Editing an antibody Fv against a PadR domain

An arginine on one of the target's helices is the landmark of this site, its positive charge held by aspartates of the antibody heavy chain. The target is the Transcription regulator PadR N-terminal domain-containing protein from a Planctomycetota bacterium. Nothing here is tested at the bench: structures and outcomes alike are computed.

Target: MNLQPLVLALLEGGPLYGYLIAQRARKKAGLKWEEGTLYPLLHKMERGGLVRSEWREAPGERRRKYYALTRSGHAALAGARTDWREQVKAVSRILLGGRHADAR

Starting Fv: VH: EVQLQQFGAELVKPGASVKISCKASGYDVTYDTIDWVKQSHGKSLEWIGDIHLYNAITVYNQKFKGKATLTVDKSSSTAYMELRSLTSEDTAIYYCARSGIWGMDHWGQGTSVTVSS VL: DIVMTQSPSSLSVSAGEKVTMSCKSSQSLLDSFGEYNYLAWYQQKPGQPPKLLISGASTRYSGVPDRFTGSGSGTDFTLTISSVQAEDLAVYYCQNNLPSGVTFGAGTKLELK

Computed backbone of the complex, before any changes:
Amino acid sequence: MNLQPLVLALLEGGPLYGYLIAQRARKKAGLKWEEGTLYPLLHKMERGGLVRSEWREAPGERRRKYYALTRSGHAALAGARTDWREQVKAVSRILLGGRHADAR
Amino acid sequence: EVQLQQFGAELVKPGASVKISCKASGYDVTYDTIDWVKQSHGKSLEWIGDIHLYNAITVYNQKFKGKATLTVDKSSSTAYMELRSLTSEDTAIYYCARSGIWGMDHWGQGTSVTVSS
Amino acid sequence: DIVMTQSPSSLSVSAGEKVTMSCKSSQSLLDSFGEYNYLAWYQQKPGQPPKLLISGASTRYSGVPDRFTGSGSGTDFTLTISSVQAEDLAVYYCQNNLPSGVTFGAGTKLELK
Repeated sequence: MNLQPLVLALLEGGPLYGYLIAQRARKKAGLKWEEGTLYPLLHKMERGGLVRSEWREAPGERRRKYYALTRSGHAALAGARTDWREQVKAVSRILLGGRHADAR
Repeated sequence: EVQLQQFGAELVKPGASVKISCKASGYDVTYDTIDWVKQSHGKSLEWIGDIHLYNAITVYNQKFKGKATLTVDKSSSTAYMELRSLTSEDTAIYYCARSGIWGMDHWGQGTSVTVSS
Repeated sequence: DIVMTQSPSSLSVSAGEKVTMSCKSSQSLLDSFGEYNYLAWYQQKPGQPPKLLISGASTRYSGVPDRFTGSGSGTDFTLTISSVQAEDLAVYYCQNNLPSGVTFGAGTKLELK
């Protein structure tokens, strides 16, 4: 499964650190993302310009690395949503006989 | 402590092009994105577009497609903006800014471009 | 494009007074999860570049004095300066900072008597 579009969609809700990204994926869709999968993906996305990261330090709290969606990342998300809608339509023609294209 | 260095003034003739620079420095700027912003005298700020310093991927405000071209030299962490077919409406101060998580959090001092015949 | 409308266009007040200025967007700046407002405020002093004051409608950027308060959600936003200082002479801009595109308001000019 390509996790990149899902990470982009979760970051549309503003800046998040990695634990919260994984927690939202689990709560919204039951997806369990390991740190060994998520963090290399986040680094790849940052190198690709789709997300930005910054360390945030608050007094008396752990330092956390926050990630946010860039404008390039937003464009990629829009493209991914379009691609997903087309895939569901195409798959539904074969799997459901072309009667009901219910995206899932 | 991100620093964005711009140079102060360009005087150019109508119809010409100008290329202005924005050198990023400080700690790790490798994967930073640079926004470009226009401010005409007595007017508000207009976002032109942005460019990723590492991979040169750009996003443009549609209004500035055909007017502005953004490029980068990643070895020097320098972003460039070329403005072509200059008219008096292009007379403005042009800022570069770092596209941070929380907003445009570091700004260059601006380059004043004056288009006069 | 999302139009950002600021009011008033200028204010003239004495030091120590409370100032409130308005920013309205033509479309909601609230994210699709209903949690984050893509609204920022900038201060631009004469002869200087803009400086980030507030992000997410209400979060002060590092080093910004606590007399600056951002509030509001969706389409209606407010910047308040609780006790204006002499150094607050500036134009204040609100900004739609959505990942889809950036627009600025026309600004509110703060003048001190």

H: and L: mark the binder's heavy and light chains, and residues without a prefix belong to the target. Numbering is sequential along each chain, not by an antibody scheme.

At the start, the landmark Arg71 forms salt bridges with H:Asp35 and H:Asp50 and lies against H:Trp47 and H:Val59. CDR-H3 covers the strand around Arg52 and Glu54, CDR-H2 meets Glu46 to Gly49, and CDR-L1 lies along Glu12 to Pro15. Each mutant is made from the running best, initially this design.

1. The H:Tyr54Trp + H:Gly100Ser mutant's predicted affinity sinks below the running best. In CDR-H2, the tyrosine rests on Arg47 and hydrogen-bonds to it, while the bulkier tryptophan only grazes it. The CDR-H3 serine adds a hydrogen bond to Glu54, but L:Tyr38 loses its bond to the Gly14 backbone. The weakened Arg47 contact may outweigh the gain. Neither edit is kept.

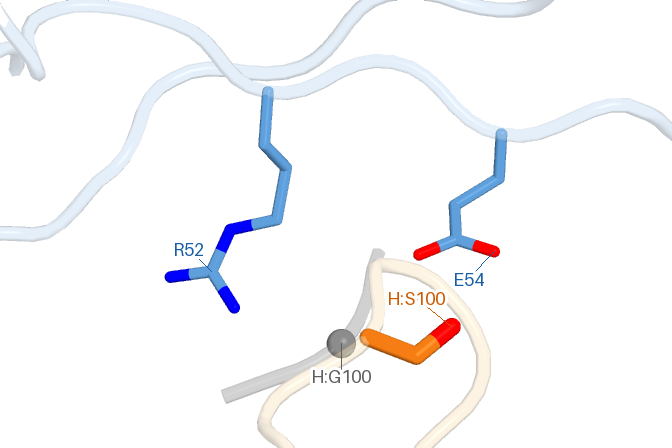
H:Gly100Ser near Arg52 and Glu54, with the old side chain gray, the new one orange and target residues blue. Each close-up shows one of several predicted models, with close polar atoms joined by dashes; the text goes by what most predictions agree on, which may be fewer bonds.

2. Probably, L:Pro99Gly leaves the binder holding the target more tightly. The CDR-L3 proline leans on Leu69 and His74, whereas glycine only brushes Arg71 and His74. Over in CDR-L1, L:Asp31 settles against Glu12 despite their like charges, and L:Glu35 gains a salt bridge to Lys28, though contacts with Gly13 and Gly14 are lost. A flexible backbone may let the light chain seat better. This mutant becomes the running best.

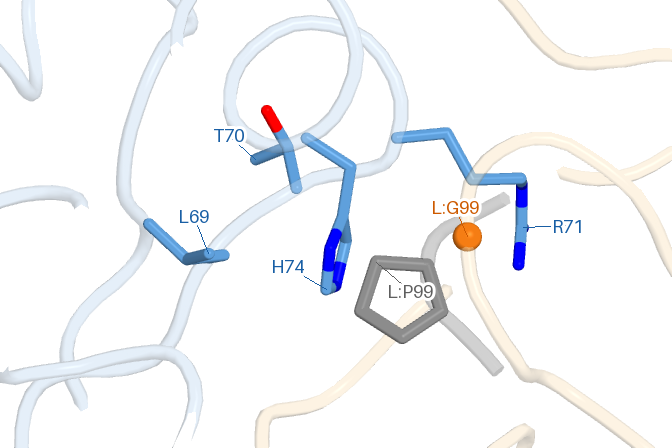
L:Pro99Gly with Leu69, Thr70, Arg71 and His74.

3. H:Tyr31Gly + H:Ile57Phe + L:Ser32Gly: likely a far poorer binder than the running best. The glycines remove a CDR-H1 ring that covers Glu46 and Arg47 and a CDR-L1 hydroxyl that bonds to Glu12. The phenylalanine hardly reaches Ser72, and CDR-H2 loses hydrogen bonds to the Glu46 and Arg47 backbone. Stripping side chains from both flanks plausibly does the damage, and the edits are dropped.

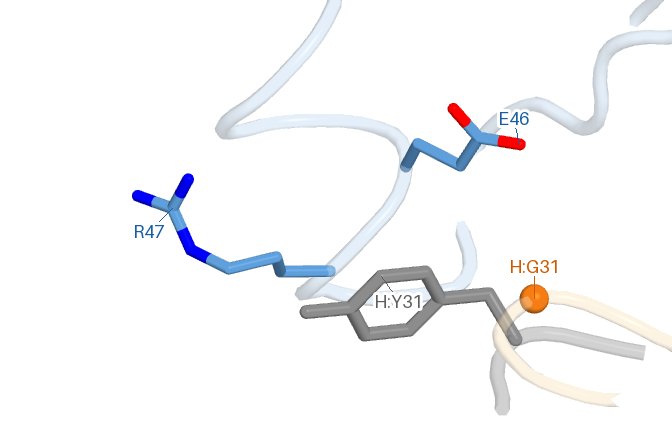
H:Tyr31Gly with Glu46 and Arg47.

4. The L:Gly101Met + L:Val102Ala mutant's predicted affinity rises above the running best. Both edits sit in CDR-L3 beside Arg71. Methionine, like the glycine before it, makes only glancing contact, and alanine gives up most of the valine's contact. H:Ser99 also loses a hydrogen bond to Arg71. The contacts do not explain the gain, but both edits are carried forward.

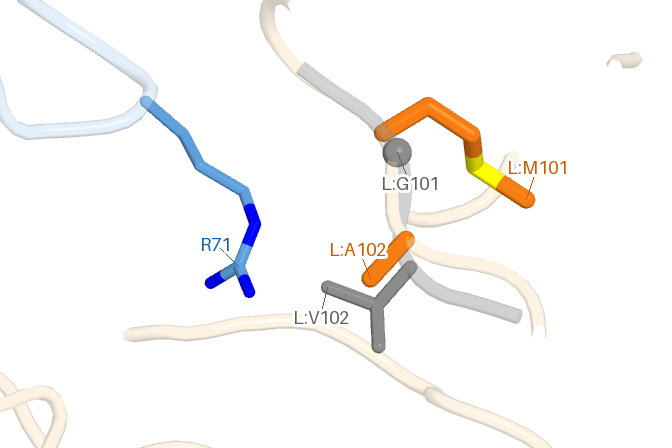
L:Val102Ala and L:Gly101Met beside Arg71.

5. Probably, H:Ser99Asp + L:Phe33Asn + L:Met101Gly leaves the binder holding the target about as tightly. The CDR-H3 aspartate keeps the backbone bond to Arg52 and adds salt bridges to Arg52 and Arg71, and the restored glycine bonds to Arg71 through its backbone. However, asparagine largely gives up the ring's contact with Lys28, and the hold on Glu12 loosens. Gains and losses may cancel, and the running best stands.

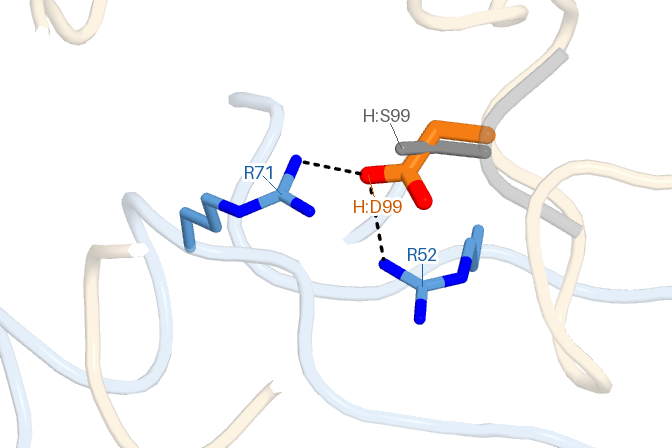
H:Ser99Asp with Arg52 and Arg71.

6. L:Glu35Ala: likely on par with the running best. This CDR-L1 glutamate forms salt bridges with Arg24 and Lys28, while alanine just skims Gly13. Charge pairs at an interface's edge often contribute little, because water competes for both partners, and that may apply here. The edit is not kept.

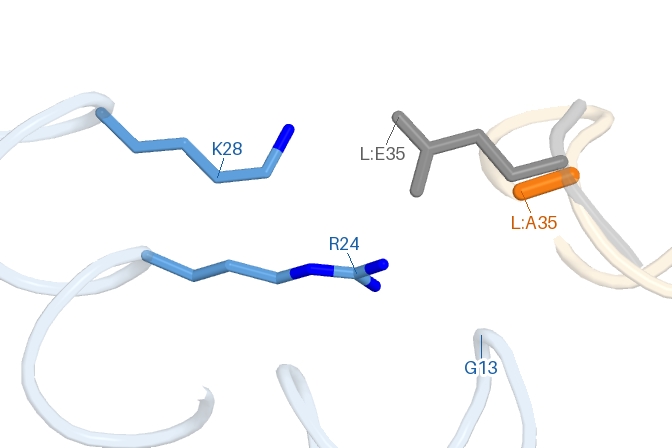
L:Glu35Ala with Gly13, Arg24 and Lys28.

7. The L:Leu30Thr mutant's predicted affinity stays level with the running best. Neither side chain keeps a lasting contact with the target, so a smaller, more polar residue at this CDR-L1 position appears to matter little. Leucine stays.

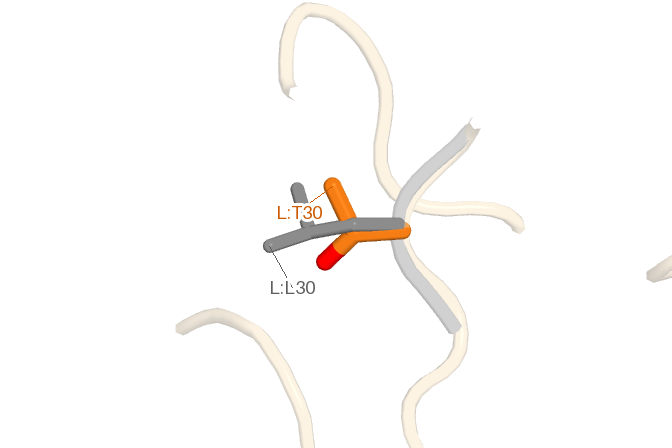
L:Leu30Thr, with no target residue close enough to be drawn.

8. Probably, H:Asn55Asp + L:Tyr36Asp + L:Asn97Leu leaves the binder holding the target far less tightly. Beforehand, H:Asn55 bonds to the backbone of Arg47 and Gly48, L:Tyr36 covers Gly13 to Pro15, and L:Asn97 bonds to Arg71. The mutant cannot be placed reliably on the target, so its contacts are unknown. Aspartate is a poor substitute for a flat ring and leucine's side chain cannot hydrogen-bond, but no single edit can be blamed. All are discarded.

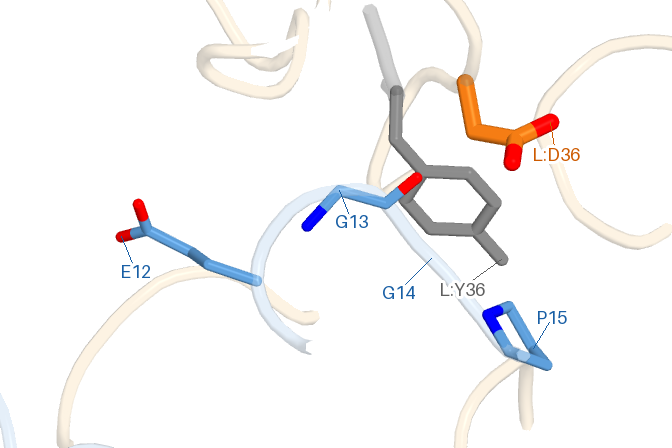
L:Tyr36Asp, laid onto the earlier design's pose, with Glu12, Gly13, Gly14 and Pro15.

9. L:Ser32Asn + L:Ser100Leu: likely a poorer binder than the running best. L:Ser32 hydrogen-bonds to Glu12 and Arg81, whereas asparagine keeps only a side-chain bond to Glu12. In CDR-L3, leucine trades the serine's contact with Arg71 for His74 and Ala75, and H:Val59 leaves Ser72. The larger side chains may fit less comfortably, and both serines stay.

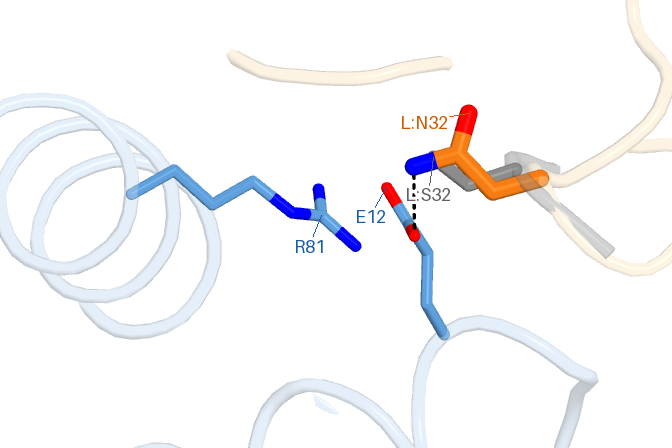
L:Ser32Asn with Glu12 and Arg81.

10. The L:Phe33Lys mutant's predicted affinity stays level with the running best. The CDR-L1 ring lies against Lys28. Lysine brings a like charge near that residue but finds a hydrogen bond to the Ala9 backbone, while neighbouring contacts with Glu12 and Gly13 thin out. The ring seems dispensable, though the edit earns no place.

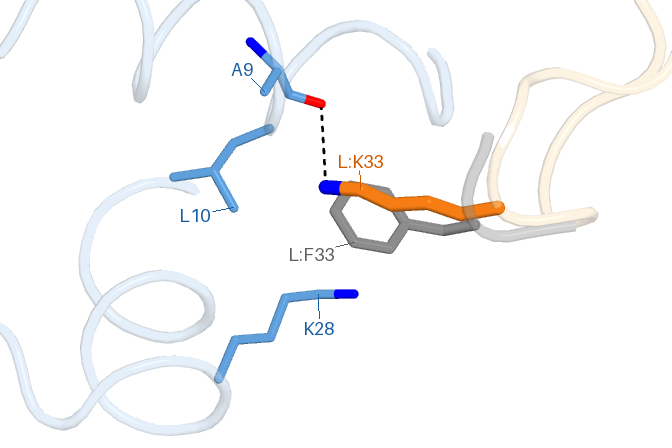
L:Phe33Lys with Ala9, Leu10 and Lys28.

11. Probably, H:Asp35Glu + L:Tyr38Phe + L:Asn97Lys leaves the binder holding the target far less tightly. The longer acid still pairs with Arg71. Phenylalanine lacks the hydroxyl that bonds to the Glu12 backbone, and it also loses His74. Lysine abandons the asparagine's bond to Arg71 and puts positive charge into an arginine's surroundings. Any of these changes could contribute, and none is kept.

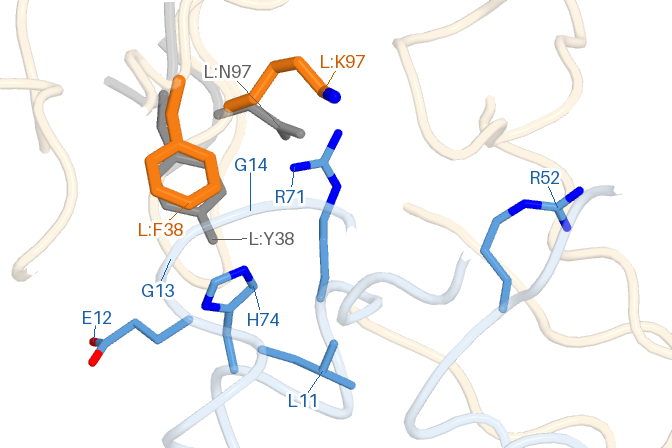
L:Tyr38Phe and L:Asn97Lys with Leu11 to Gly14, Arg52, Arg71 and His74.

12. L:Asp31Ile + L:Ser100Pro: likely on par with the running best. Isoleucine stays against Glu12 without the aspartate's like charge, and proline touches Ala75 instead of Arg71. L:Ser32 loses its bonds to Glu12 and Arg81, while H:Asp32 gains a salt bridge to Arg52. Those serine bonds can apparently be traded away, so their loss alone may not explain mutants 3 and 9. The running best is unchanged.

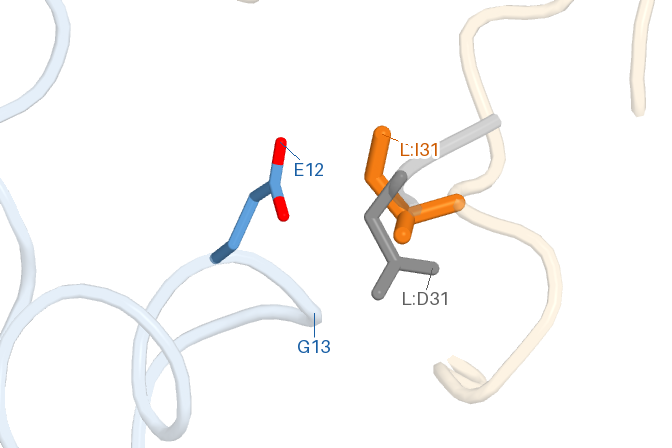
L:Asp31Ile with Glu12 and Gly13.

13. The H:Trp102Phe + L:Phe33Tyr + L:Gly99Pro mutant's predicted affinity sinks far below the running best. The smaller CDR-H3 ring leaves Pro15 and Arg56 for Glu54 and Tyr66, and H:Arg98 loses its salt bridge to Glu54. Tyrosine bonds to the Leu10 backbone and touches Gly13, Gly14, Leu16 and Arg24, while proline meets Leu69 and the Arg71 backbone. These new contacts do not rescue the mutant, which reverses the favorable edit of mutant 2 and is dropped.

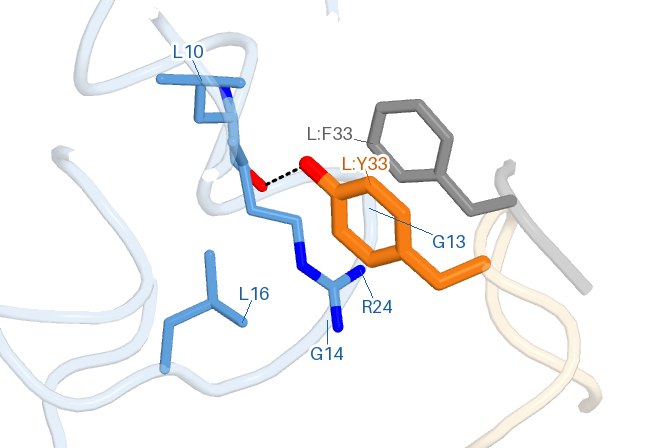
L:Phe33Tyr, with the old binder laid onto the new pose, near Leu10, Gly13, Gly14, Leu16 and Arg24.

14. Probably, H:Trp102Phe + L:Tyr36Phe + L:Gly99Pro leaves the binder holding the target far less tightly. The pose shifts: H:Phe102 lies on Glu54, Arg56 and Tyr66, L:Phe36 keeps Pro15 but leaves Gly13 and Gly14, and L:Pro99 meets Arg71 and His74. The H:Arg98 salt bridge again disappears. Suspicion falls on the edits shared with mutant 13, though their effects cannot be separated. Nothing is kept.

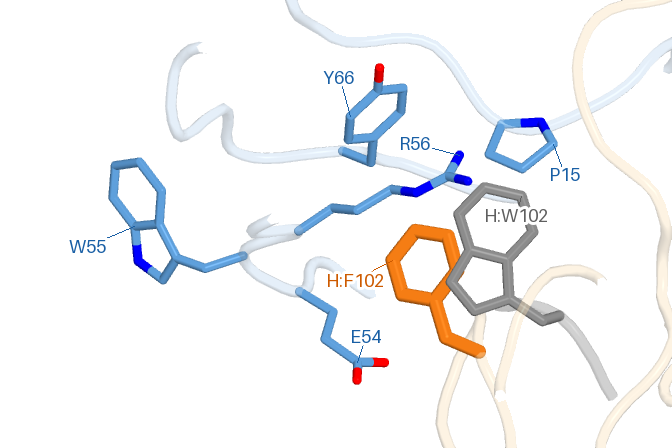
H:Trp102Phe with Pro15, Glu54, Trp55, Arg56 and Tyr66.

15. H:Asp50Gln + H:Ile101Asp + L:Asp31Ser: likely a poorer binder than the running best. Glutamine replaces a salt bridge to Arg71 with a hydrogen bond to its backbone. The CDR-H3 isoleucine spreads over Arg52, Ser53, Glu54, Tyr66 and Ala68, but aspartate leaves that patch to bond with His74. Serine still touches Glu12. Lost charge pairing and lost nonpolar contact are both plausible causes, and the edits are set aside.

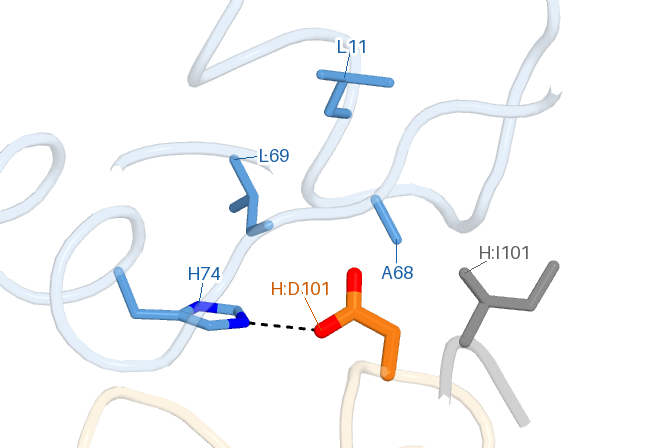
H:Ile101Asp, with the old binder laid onto the new pose, near Leu11, Ala68, Leu69 and His74.

16. The H:Ile57Lys + L:Glu35Gln mutant's predicted affinity stays level with the running best. In CDR-H2, lysine reaches Ser72, which isoleucine only grazes. Glutamine forfeits the salt bridges to Arg24 and Lys28, supporting the inference from mutant 6 that they add little. Neither edit is adopted.

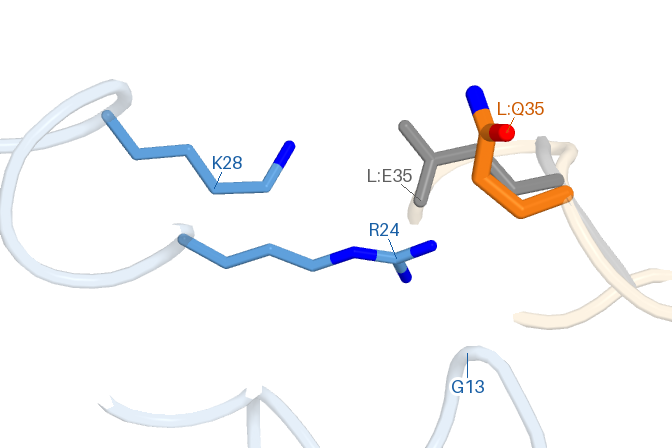
L:Glu35Gln with Gly13, Arg24 and Lys28.

17. Probably, L:Ser32Val + L:Tyr36Arg leaves the binder holding the target far less tightly. Valine touches Glu12 but cannot offer the serine's hydroxyl. Arginine keeps only Gly13 of the stretch the tyrosine covers. Glycines and proline present a surface that suits a flat ring, so losing the ring may be the larger cost. Both edits are discarded.

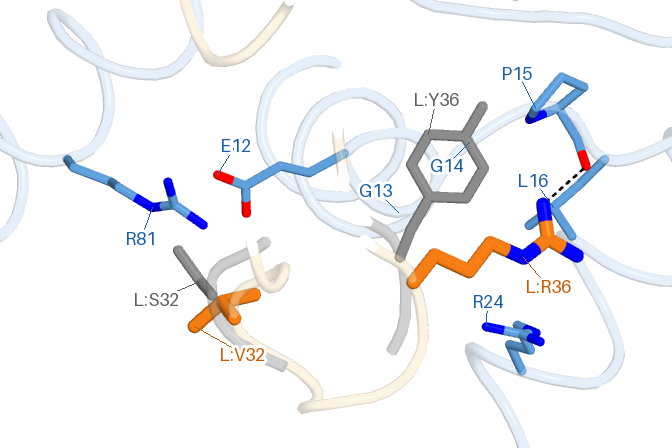
L:Tyr36Arg and L:Ser32Val with Glu12 to Leu16, Arg24 and Arg81.

18. H:Thr33Val + H:His52Phe + H:Ile57Leu: likely a better binder than the running best. In CDR-H2, phenylalanine gives up the histidine's bond to the Glu46 backbone and lies across Arg47, Gly48 and Gly49, while leucine reaches Ser72. The CDR-H1 valine makes only faint contact with Arg52 and Thr70. H:Asn55 loses its bonds to the target backbone, but H:Asp50 sits closer against Arg71. Nonpolar contact seems to repay the lost hydrogen bonds, and the edits are kept together.

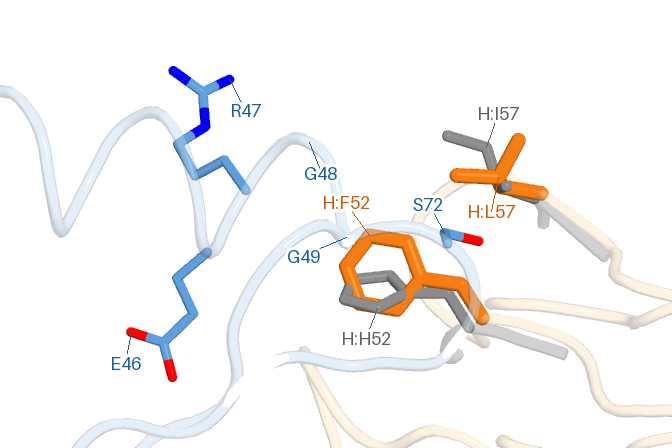
H:His52Phe and H:Ile57Leu with Glu46 to Gly49 and Ser72.

The best design overall is mutant 18, which carries H:Thr33Val + H:His52Phe + H:Ile57Leu + L:Pro99Gly + L:Gly101Met + L:Val102Ala. It is predicted to bind far better than the starting Fv, and its interface is modelled with confidence.

Final Fv: VH: EVQLQQFGAELVKPGASVKISCKASGYDVTYDVIDWVKQSHGKSLEWIGDIFLYNALTVYNQKFKGKATLTVDKSSSTAYMELRSLTSEDTAIYYCARSGIWGMDHWGQGTSVTVSS VL: DIVMTQSPSSLSVSAGEKVTMSCKSSQSLLDSFGEYNYLAWYQQKPGQPPKLLISGASTRYSGVPDRFTGSGSGTDFTLTISSVQAEDLAVYYCQNNLGSMATFGAGTKLELK

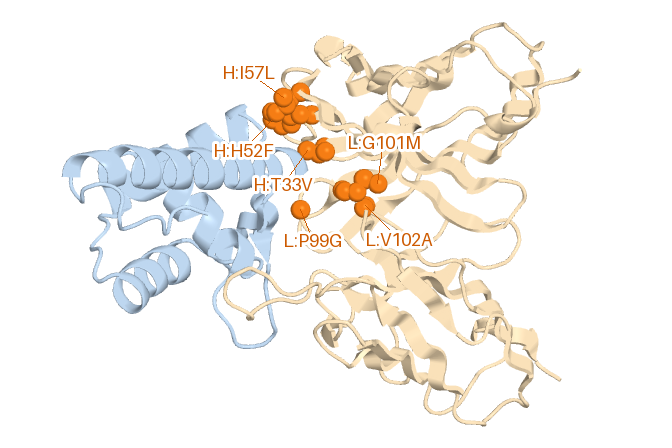
The whole final complex, with the target pale blue, the binder pale orange and side chains that differ from the start as orange spheres.

What does this target want from a binder? Around Arg71, the predictions favor the acids H:Asp35 and H:Asp50, a neutral hydrogen-bonding partner in L:Asn97, and a flexible L:Gly99 nearby. On the strand face, they favor nonpolar H:Ile101 and a salt bridge from H:Arg98 to Glu54, with the large H:Trp102 ring against Pro15. The glycine-containing stretches appear to suit aromatic rings: L:Tyr36 over Gly13 to Pro15, and H:Phe52 over Arg47 to Gly49. Beside these, H:Tyr31 covers Glu46 and Arg47, and L:Tyr38 offers its hydroxyl to the Glu12 backbone.

The predictions disfavor proline at L:99 and mutants that put charge at L:36, L:97 or H:101 or shrink H:Tyr31 or H:Trp102. Only the proline is tested alone, so the other warnings are inferences from combined edits. L:Leu30, L:Phe33 and L:Glu35 each tolerate a substitution with little predicted effect, and charge pairing with Arg24 and Lys28 appears optional.